The target is a DUF6578 domain-containing protein from Micropruina sp., possibly just one domain of it.

Target sequence: MTVEIVVGGWEHECCGPEIRLNDIVRWDVRAGADGVRHATHHQVEDVSGTVRGRVAELALLDQATGGRIPIDRVPSGGALVGNQAADDPMVTRLDTGETVRLSGAAQFLVCVQPG

Starting nanobody, numbered sequentially along the chain: EVQLLESGGGLVQAGDSLRLSCAASGRTSSLAVMGWFRQAPGKEREFVAAIELSDDITYYADSVKGRFTISRDNAKNTVYLQMNSLKPEDTAIYYCAAIRPPPIIIINTKRGYYYWGQGTQVTVSS

Folding the sequences together gives this model.
């Protein structure tokens, strides 16, 4: 059973770290109206819980289709917007092997297996 | 700021035990996690163990589970790593590290850690 967290937008661009498969996380999140959890860095009054566990899956959200593209990592917000960062905005699609350059508009799904 | 000072390293025989200490000083109330990493010659720094300072939840790398125990003394701002059943493969420089409290904490990788100590050498001979 995994917990799904949406990552993106200005909050990730500002201060969001690079996230990789098998990272062990402790994550304060907010719940949306549909029960989907969202990462937050600046909306402490909206925090609805803490997720602890291992990152088991990562996906790029395809806004045109509503689909999920499995990827190898979520770039840091700094990398996505061209700020100085230790990492880069390139991700590998795990379904095709294709390397794709992403931008700050990208949104991601992080699936955490509770532990 | 925060300073981390490791101690307790040394030369031991395979099968021996050793206890490392990490004393934190400065603005330690700003820390969320303290932990240990190690770096063997020619290898990247790797996660060993960590403890959350609010509730003492602990985390271990698979290679050390059952042999190493992380603990702390809240009154002394000190974290300990008890290393039992040491193997030559445990030979490394051991670094203390700490995380500030952002909304997301990444515990088992060096990229999640902001503060670092100078390291202490542990050598396990056969």
């Amino acid at each position: 059973m995994t917990v799904e967290i949406v990552v993106g937008g200005w909050e990730h661009e500002c201060c969001g770290p690079e996230i990789r498969l098998n990272d062990i996380v402790r994550w304060d999140v907010r719940a949306g109206a549909d029960g989907v959890r969202h990462a937050t860095h600046h909306q402490v009054e909206d925090v609805s819980g803490t997720v602890r566990g291992r990152v088991a899956e990562l996906a790029l959200l395809d806004q045109a289709t509503g689909g999920r593209i499995p990827i190898d990592r979520v770039p840091s917000g700094g990398a996505l917007v061209g700020n100085q960062a230790a990492d880069d905005p390139m991700v590998t699609r795990l379904d095709t092997g294709e390397t794709v350059r992403l931008s700050g508009a990208a949104q991601f799904l992080v699936c955490v297996q509770p532990g | 700021e925060v300073q981390l000072l490791e101690s307790g390293g040394g030369l031991v025989q395979a099968g021996d035990s050793l206890r490392l200490s990490c004393a934190a000083s400065g603005r330690t109330s700003s820390l969320a996690v303290m932990g240990w990493f190690r770096q063997a010659p020619g290898k990247e720094r790797e996660f060993v163990a960590a403890i959350e300072l609010s509730d003492d939840i602990t985390y271990y790398a698979d290679s050390v589970k059952g042999r190493f125990t992380i603990s702390r003394d809240n009154a002394k701002n000190t974290v300990y790593l008890q290393m039992n059943s040491l193997k030559p493969e445990d030979t490394a420089i051991y670094y203390c590290a700490a995380i500030r409290p952002p909304p997301i904490i990444i515990i088992n990788t060096k990229r999640g850690y902001y503060y670092w100590g100078q390291g202490t050498q542990v050598t396990v001979s056969s």

All structures and binding outcomes here are computed predictions, with no experiment behind them.

What happens when the starting nanobody, our first template, takes I57L and N108K? Its Ile57 in CDR2 rests against the target's Arg52, while Asn108 in CDR3 hydrogen-bonds to the backbone of target Asn22 and Ile24 and touches Asp23 and Ile24. The variant underperforms in silico and is set aside. Leu57 still meets Arg52, but Lys108 only touches Ile24, and binder Ile107 loses its packing there. The missing hydrogen bonds are a likely cost, since lysine cannot mimic asparagine's short amide.

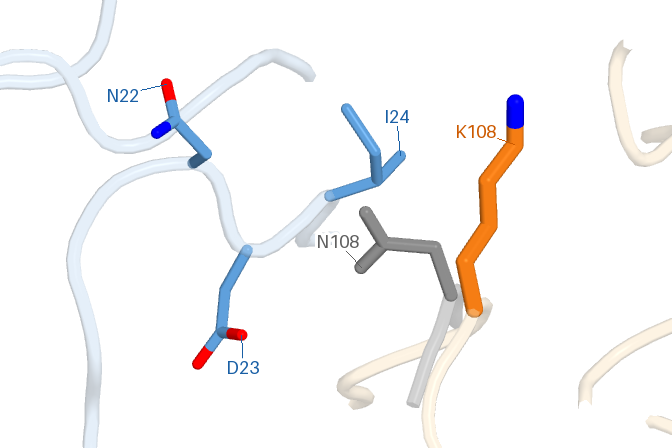
N108K beside target Asn22, Asp23 and Ile24, with the old side chain gray, the new one orange and target residues blue. Each close-up shows one of several predicted models, with close polar atoms joined by dashes; a bond that most other predictions lack is treated as absent in the text.

How do I105V and I106Y fare in CDR3? Binder Ile105 lies against target Arg26 and pairs with it backbone to backbone, and Ile106 contacts target Pro17 and Asp23. The predicted effect is strongly negative, so the template stays. No reliable pose emerges. Tyrosine may be too bulky for this spot, or valine too short to cover Arg26, but the round cannot separate them.

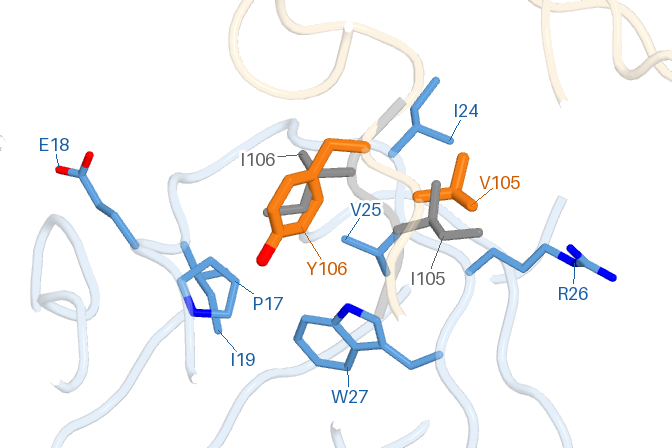
I106Y and I105V near target Pro17, Ile24, Arg26 and Trp27.

What does P103H do alone? Pro103 in CDR3 makes a backbone hydrogen bond with target Asp28 and sits against Thr40 and His41. The result is a better predicted binder and becomes the template. His103 itself only grazes His41, but binder Pro102 and Ile104 now reach that residue, and Glu52 settles against target Arg26. Ile104 lets go of target Ile19. Removing proline's rigid ring may allow the loop to seat more comfortably.

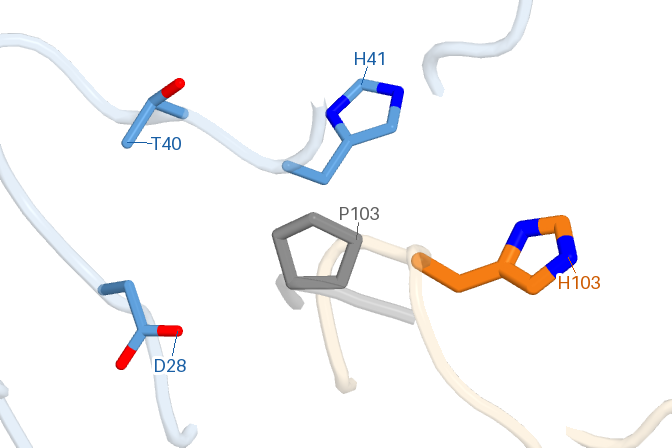
P103H with target Asp28, Thr40 and His41.

What follows from I57T with H103I? Binder Ile57 leans on target Arg52, and His103 brushes target His41. The pair is predicted to weaken binding greatly and is dropped. Ile103 actually touches more of the target, at Asp28, Thr40 and His41, but Thr57 hardly reaches Arg52. Binder Glu52 also stops packing on Arg26, and Ile105 loses a backbone hydrogen bond to target Trp27. Extra contact at one position may come at its neighbors' expense, though either change could be responsible.

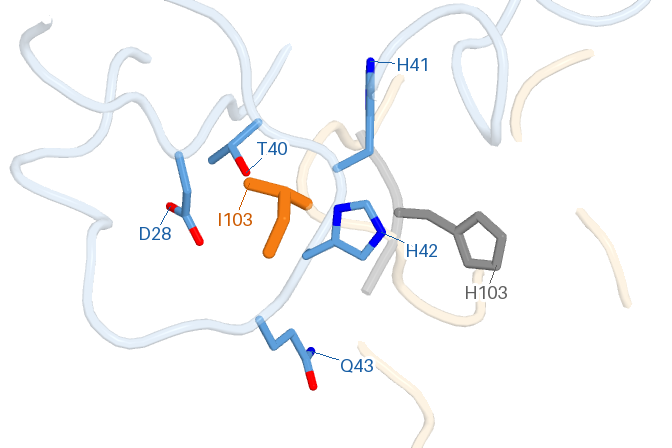
H103I near target Asp28, Thr40, His41 and His42.

How does the design respond to E52R and I105V? The binder's Glu52 in CDR2 forms salt bridges with the target's Arg26 and Arg52, and Ile105 holds target Arg26 and Trp27 through backbone hydrogen bonds. This is a far poorer predicted binder, with no dependable pose, and it is discarded. An arginine facing target arginines should be repelled. However, I105V has now appeared in both rounds that lost the pose, so it is also suspect.

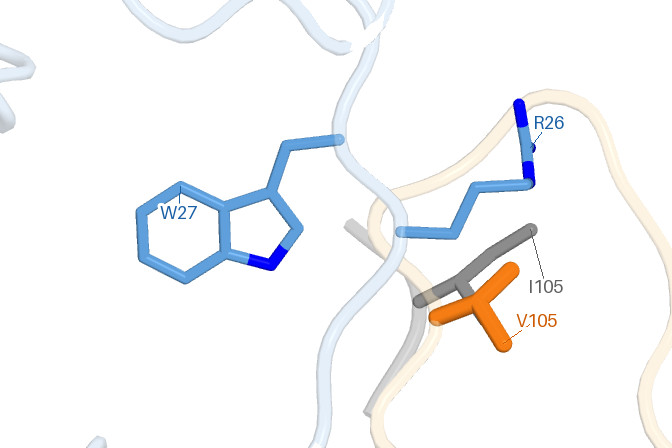
I105V beside target Arg26 and Trp27.

What about D55T together with I106E? Asp55 in CDR2 is salt-bridged to target Arg52, and binder Ile106 nestles against target Pro17 and Asp23. The combination is predicted to be very harmful, leaving the template as it was. The complex cannot be placed with confidence. Threonine gives up a charge pair, and glutamate would bring negative charge close to Asp23, so both are plausible causes.

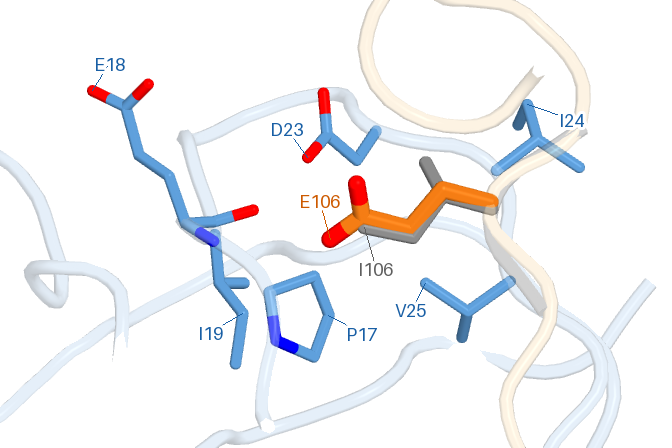
I106E among target Pro17, Glu18, Ile19 and Asp23.

Where do E52M and I104L lead? Binder Glu52 pairs with target Arg26 and Arg52, while Ile104 in CDR3 touches target Pro17, Trp27 and His41. The variant outperforms the template in silico and replaces it. Met52 rests on Arg26 without any salt bridge, and Leu104 keeps the old contacts and adds target Ala39, although binder Pro102 leaves His41. Leucine branches farther from the backbone and may fit this largely nonpolar patch better, but neither change is tested alone.

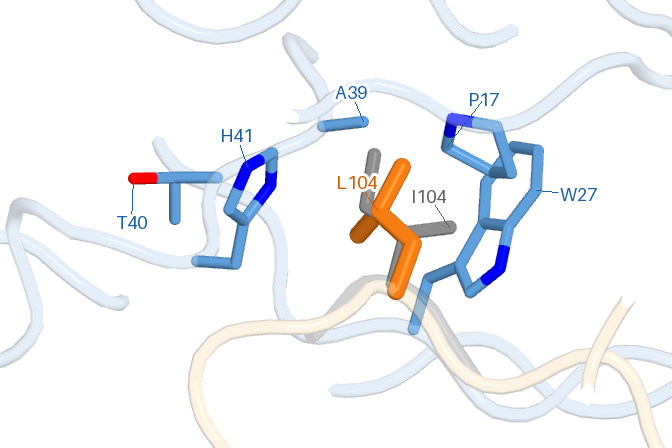
I104L with target Pro17, Trp27, Ala39 and His41.

What comes of N108A and Y114F? Binder Asn108 hydrogen-bonds to the backbone of target Asn22 and Ile24, whereas Tyr114 in CDR3 has no consistent contact with the target. Predicted binding weakens sharply, and neither change is kept. Ala108 and Phe114 both lack lasting contacts. Binder His103 gains hydrogen bonds to target Asp28, but Pro102 leaves target His42 and Ile105 loses its bond to Trp27. Removing the amide at 108 seems the likelier cause.

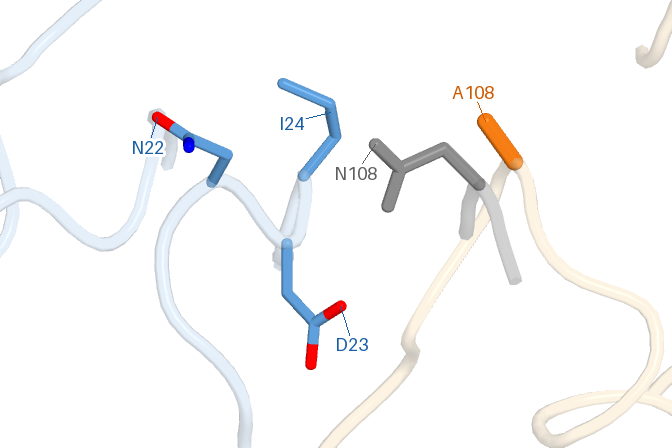
N108A beside target Asn22, Asp23 and Ile24.

How do L104T and I106L work out? Binder Leu104 lies among target Pro17, Trp27, Ala39 and His41, and Ile106 spans Pro17 and Asp23. The design underperforms badly in silico, so the template holds. Thr104 retains only Pro17 and Trp27, and Leu106 only Pro17. The binder's Pro102 and Ile105 again lose their links to target His42 and Trp27. A shorter side chain at 104, a different shape at 106, or both may loosen the loop.

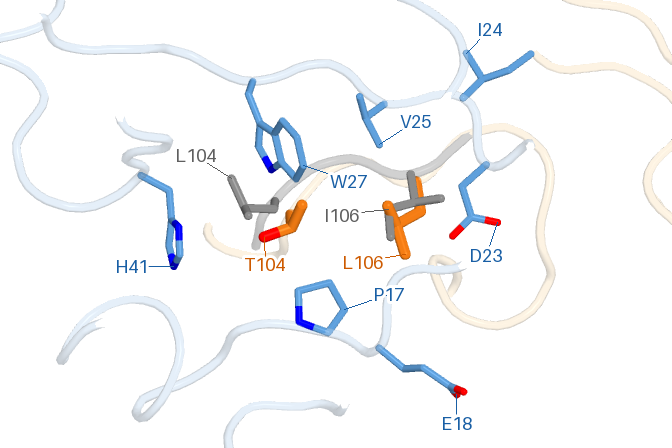
I106L and L104T near target Pro17, Asp23, Trp27 and His41.

What is the effect of I57L with L104Q? In this template, binder Ile57 only skims target Arg52, and Leu104 contacts target Pro17, Trp27, Ala39 and His41. The pair is predicted to be harmless but brings no clear gain, and it is not adopted. Leu57 skims Arg52 as well. Gln104 keeps just Pro17 and Trp27, as threonine did, and binder Pro102 comes off target His42. This suggests that the Ala39 and His41 contacts are dispensable, and it casts more suspicion on I106L in the previous round and on N108K in the first.

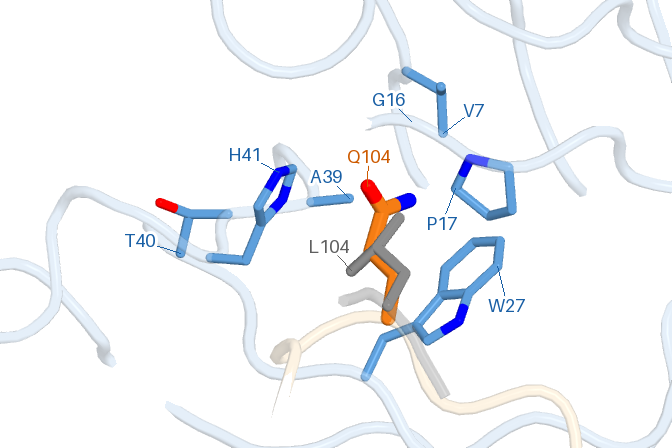
L104Q near target Pro17, Trp27, Ala39 and His41.

What happens with M52E and D55E in CDR2? Binder Met52 lies against target Arg26, and Asp55 forms a salt bridge with target Arg52. The predicted effect is positive, and this becomes the template. Glu52 restores the salt bridges to Arg26 and Arg52, and the longer Glu55 keeps its own to Arg52. Acidic side chains should suit this basic patch, though their shares in the gain are unknown. The result also hints that I104L drove the earlier gain made alongside E52M.

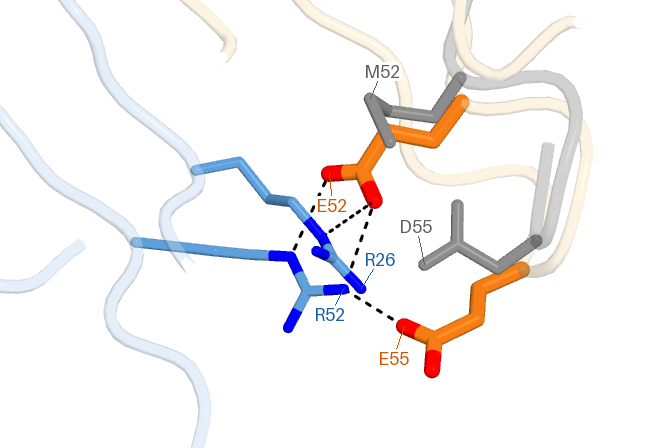
M52E and D55E facing target Arg26 and Arg52.

How about I57D and N108V? Binder Ile57 is in contact with target Arg52, and Asn108 bonds to the backbone of target Asn22 and Ile24. Together they make a much poorer predicted binder and are not carried forward. No trustworthy pose is found. Valine's side chain cannot hydrogen-bond, and Asp57 might crowd the binder's Glu52 and Glu55 with further negative charge.

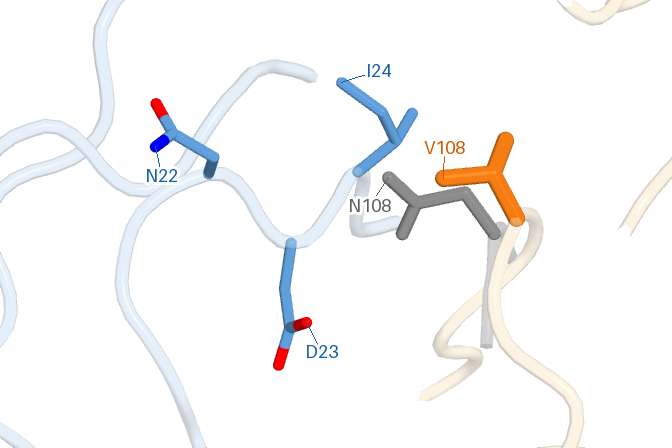
N108V with target Asn22, Asp23 and Ile24.

What does I106S do by itself? Binder Ile106 sits against target Pro17 and Asp23. This single change is predicted to weaken binding greatly and is rejected. Ser106 loses Pro17 and makes only glancing contact with target Asp23, Ile24 and Val25, while binder Pro102 slips off target His42. A small polar side chain probably leaves empty the space that isoleucine fills.

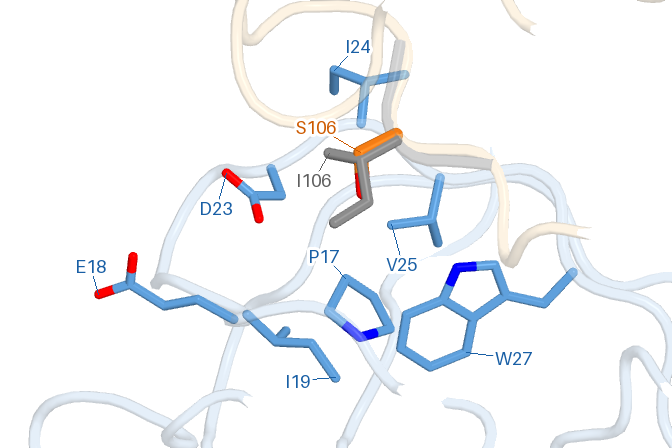
I106S near target Pro17, Asp23, Ile24 and Val25.

What results from Y59I with N108S? Tyr59 in CDR2 rests on target Ile24, and binder Asn108 hydrogen-bonds to the backbone of that residue and of Asn22. The predicted effect is heavily negative, and the template is unchanged. With no credible pose, there are no new contacts to inspect. Both changes shrink side chains around Ile24, which may leave that part of the target poorly held.

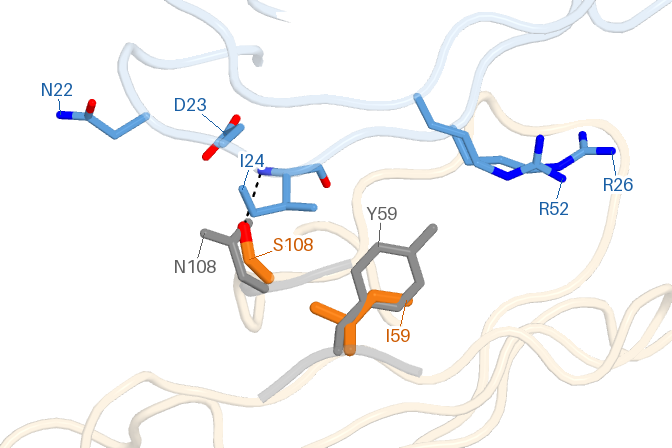
N108S and Y59I near target Asn22, Asp23, Ile24 and Arg26.

And what of N108S alone? Binder Asn108 again starts out bonded to the backbone of target Asn22 and Ile24 and touching Asp23. The change is predicted to be very harmful on its own and is left out. Ser108 keeps its hold on Ile24 but misses Asn22 and Asp23, and binder Arg111 loses its packing and backbone hydrogen bond with target Glu18. Asparagine's reach and amide seem to organize this end of the loop, which fits the lysine, alanine and valine results. Whether Y59I does any harm remains open.

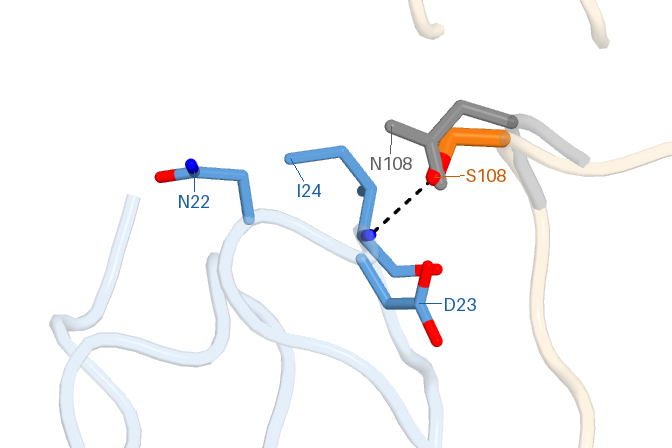
N108S beside target Asn22, Asp23 and Ile24.

What do P102G and Y114H bring to CDR3? Binder Pro102 lies against target His41 and His42, and Tyr114 has no stable target contact. The variant performs about the same in silico, so the template remains. Gly102 merely brushes target Arg26, and His114 still lacks a steady partner. Binder Leu104 loses target Pro17 and Ile105 its bond to Trp27, while His103 gains backbone and side-chain hydrogen bonds to target Asp28. These shifts may roughly cancel.

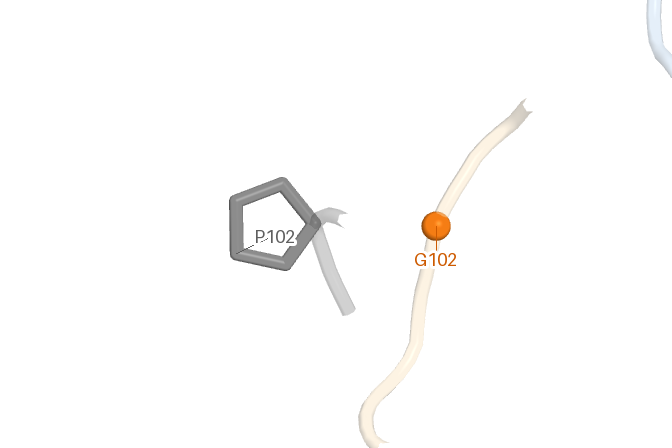
P102G, with the old binder laid onto the new pose and no target residue close enough to be drawn.

The best design overall is the template from the M52E and D55E round. It differs from the start by D55E, P103H and I104L, and it is a far better predicted binder, with a confidently modelled interface.

Final sequence: EVQLLESGGGLVQAGDSLRLSCAASGRTSSLAVMGWFRQAPGKEREFVAAIELSEDITYYADSVKGRFTISRDNAKNTVYLQMNSLKPEDTAIYYCAAIRPPHLIIINTKRGYYYWGQGTQVTVSS

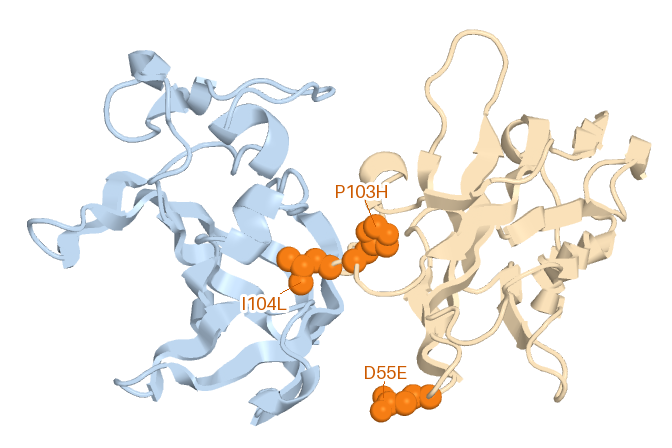
The whole final complex, with the target pale blue, the binder pale orange and side chains that differ from the start as orange spheres.

For this target, the predictions favor a CDR3 that runs along the strand from Ile24 to Trp27, held by backbone hydrogen bonds from the binder's Ile105 and Ile107. The clearest side-chain needs are binder Ile106, filling the space by target Pro17 and Asp23, and Asn108, bonding to the backbone of target Asn22 and Ile24. Every design that replaced either was a poorer predicted binder, and serine alone at either position was enough. Binder Arg111 adds salt bridges to target Glu18 and Asp23, despite lying near Arg20.

Histidine is preferred to proline at binder position 103. Leucine suits 104, against target Pro17 and Trp27, although glutamine appears tolerated, as do changes at 102 and 114. In CDR2, the predictions favor glutamates at 52 and 55 facing the target's Arg26 and Arg52, with a nonpolar residue at 57 and Tyr59 retained over target Ile24. E52R, D55T, I57T, I57D, Y59I, H103I, L104T and I105V are best avoided, with the caution that each was tried only alongside another change.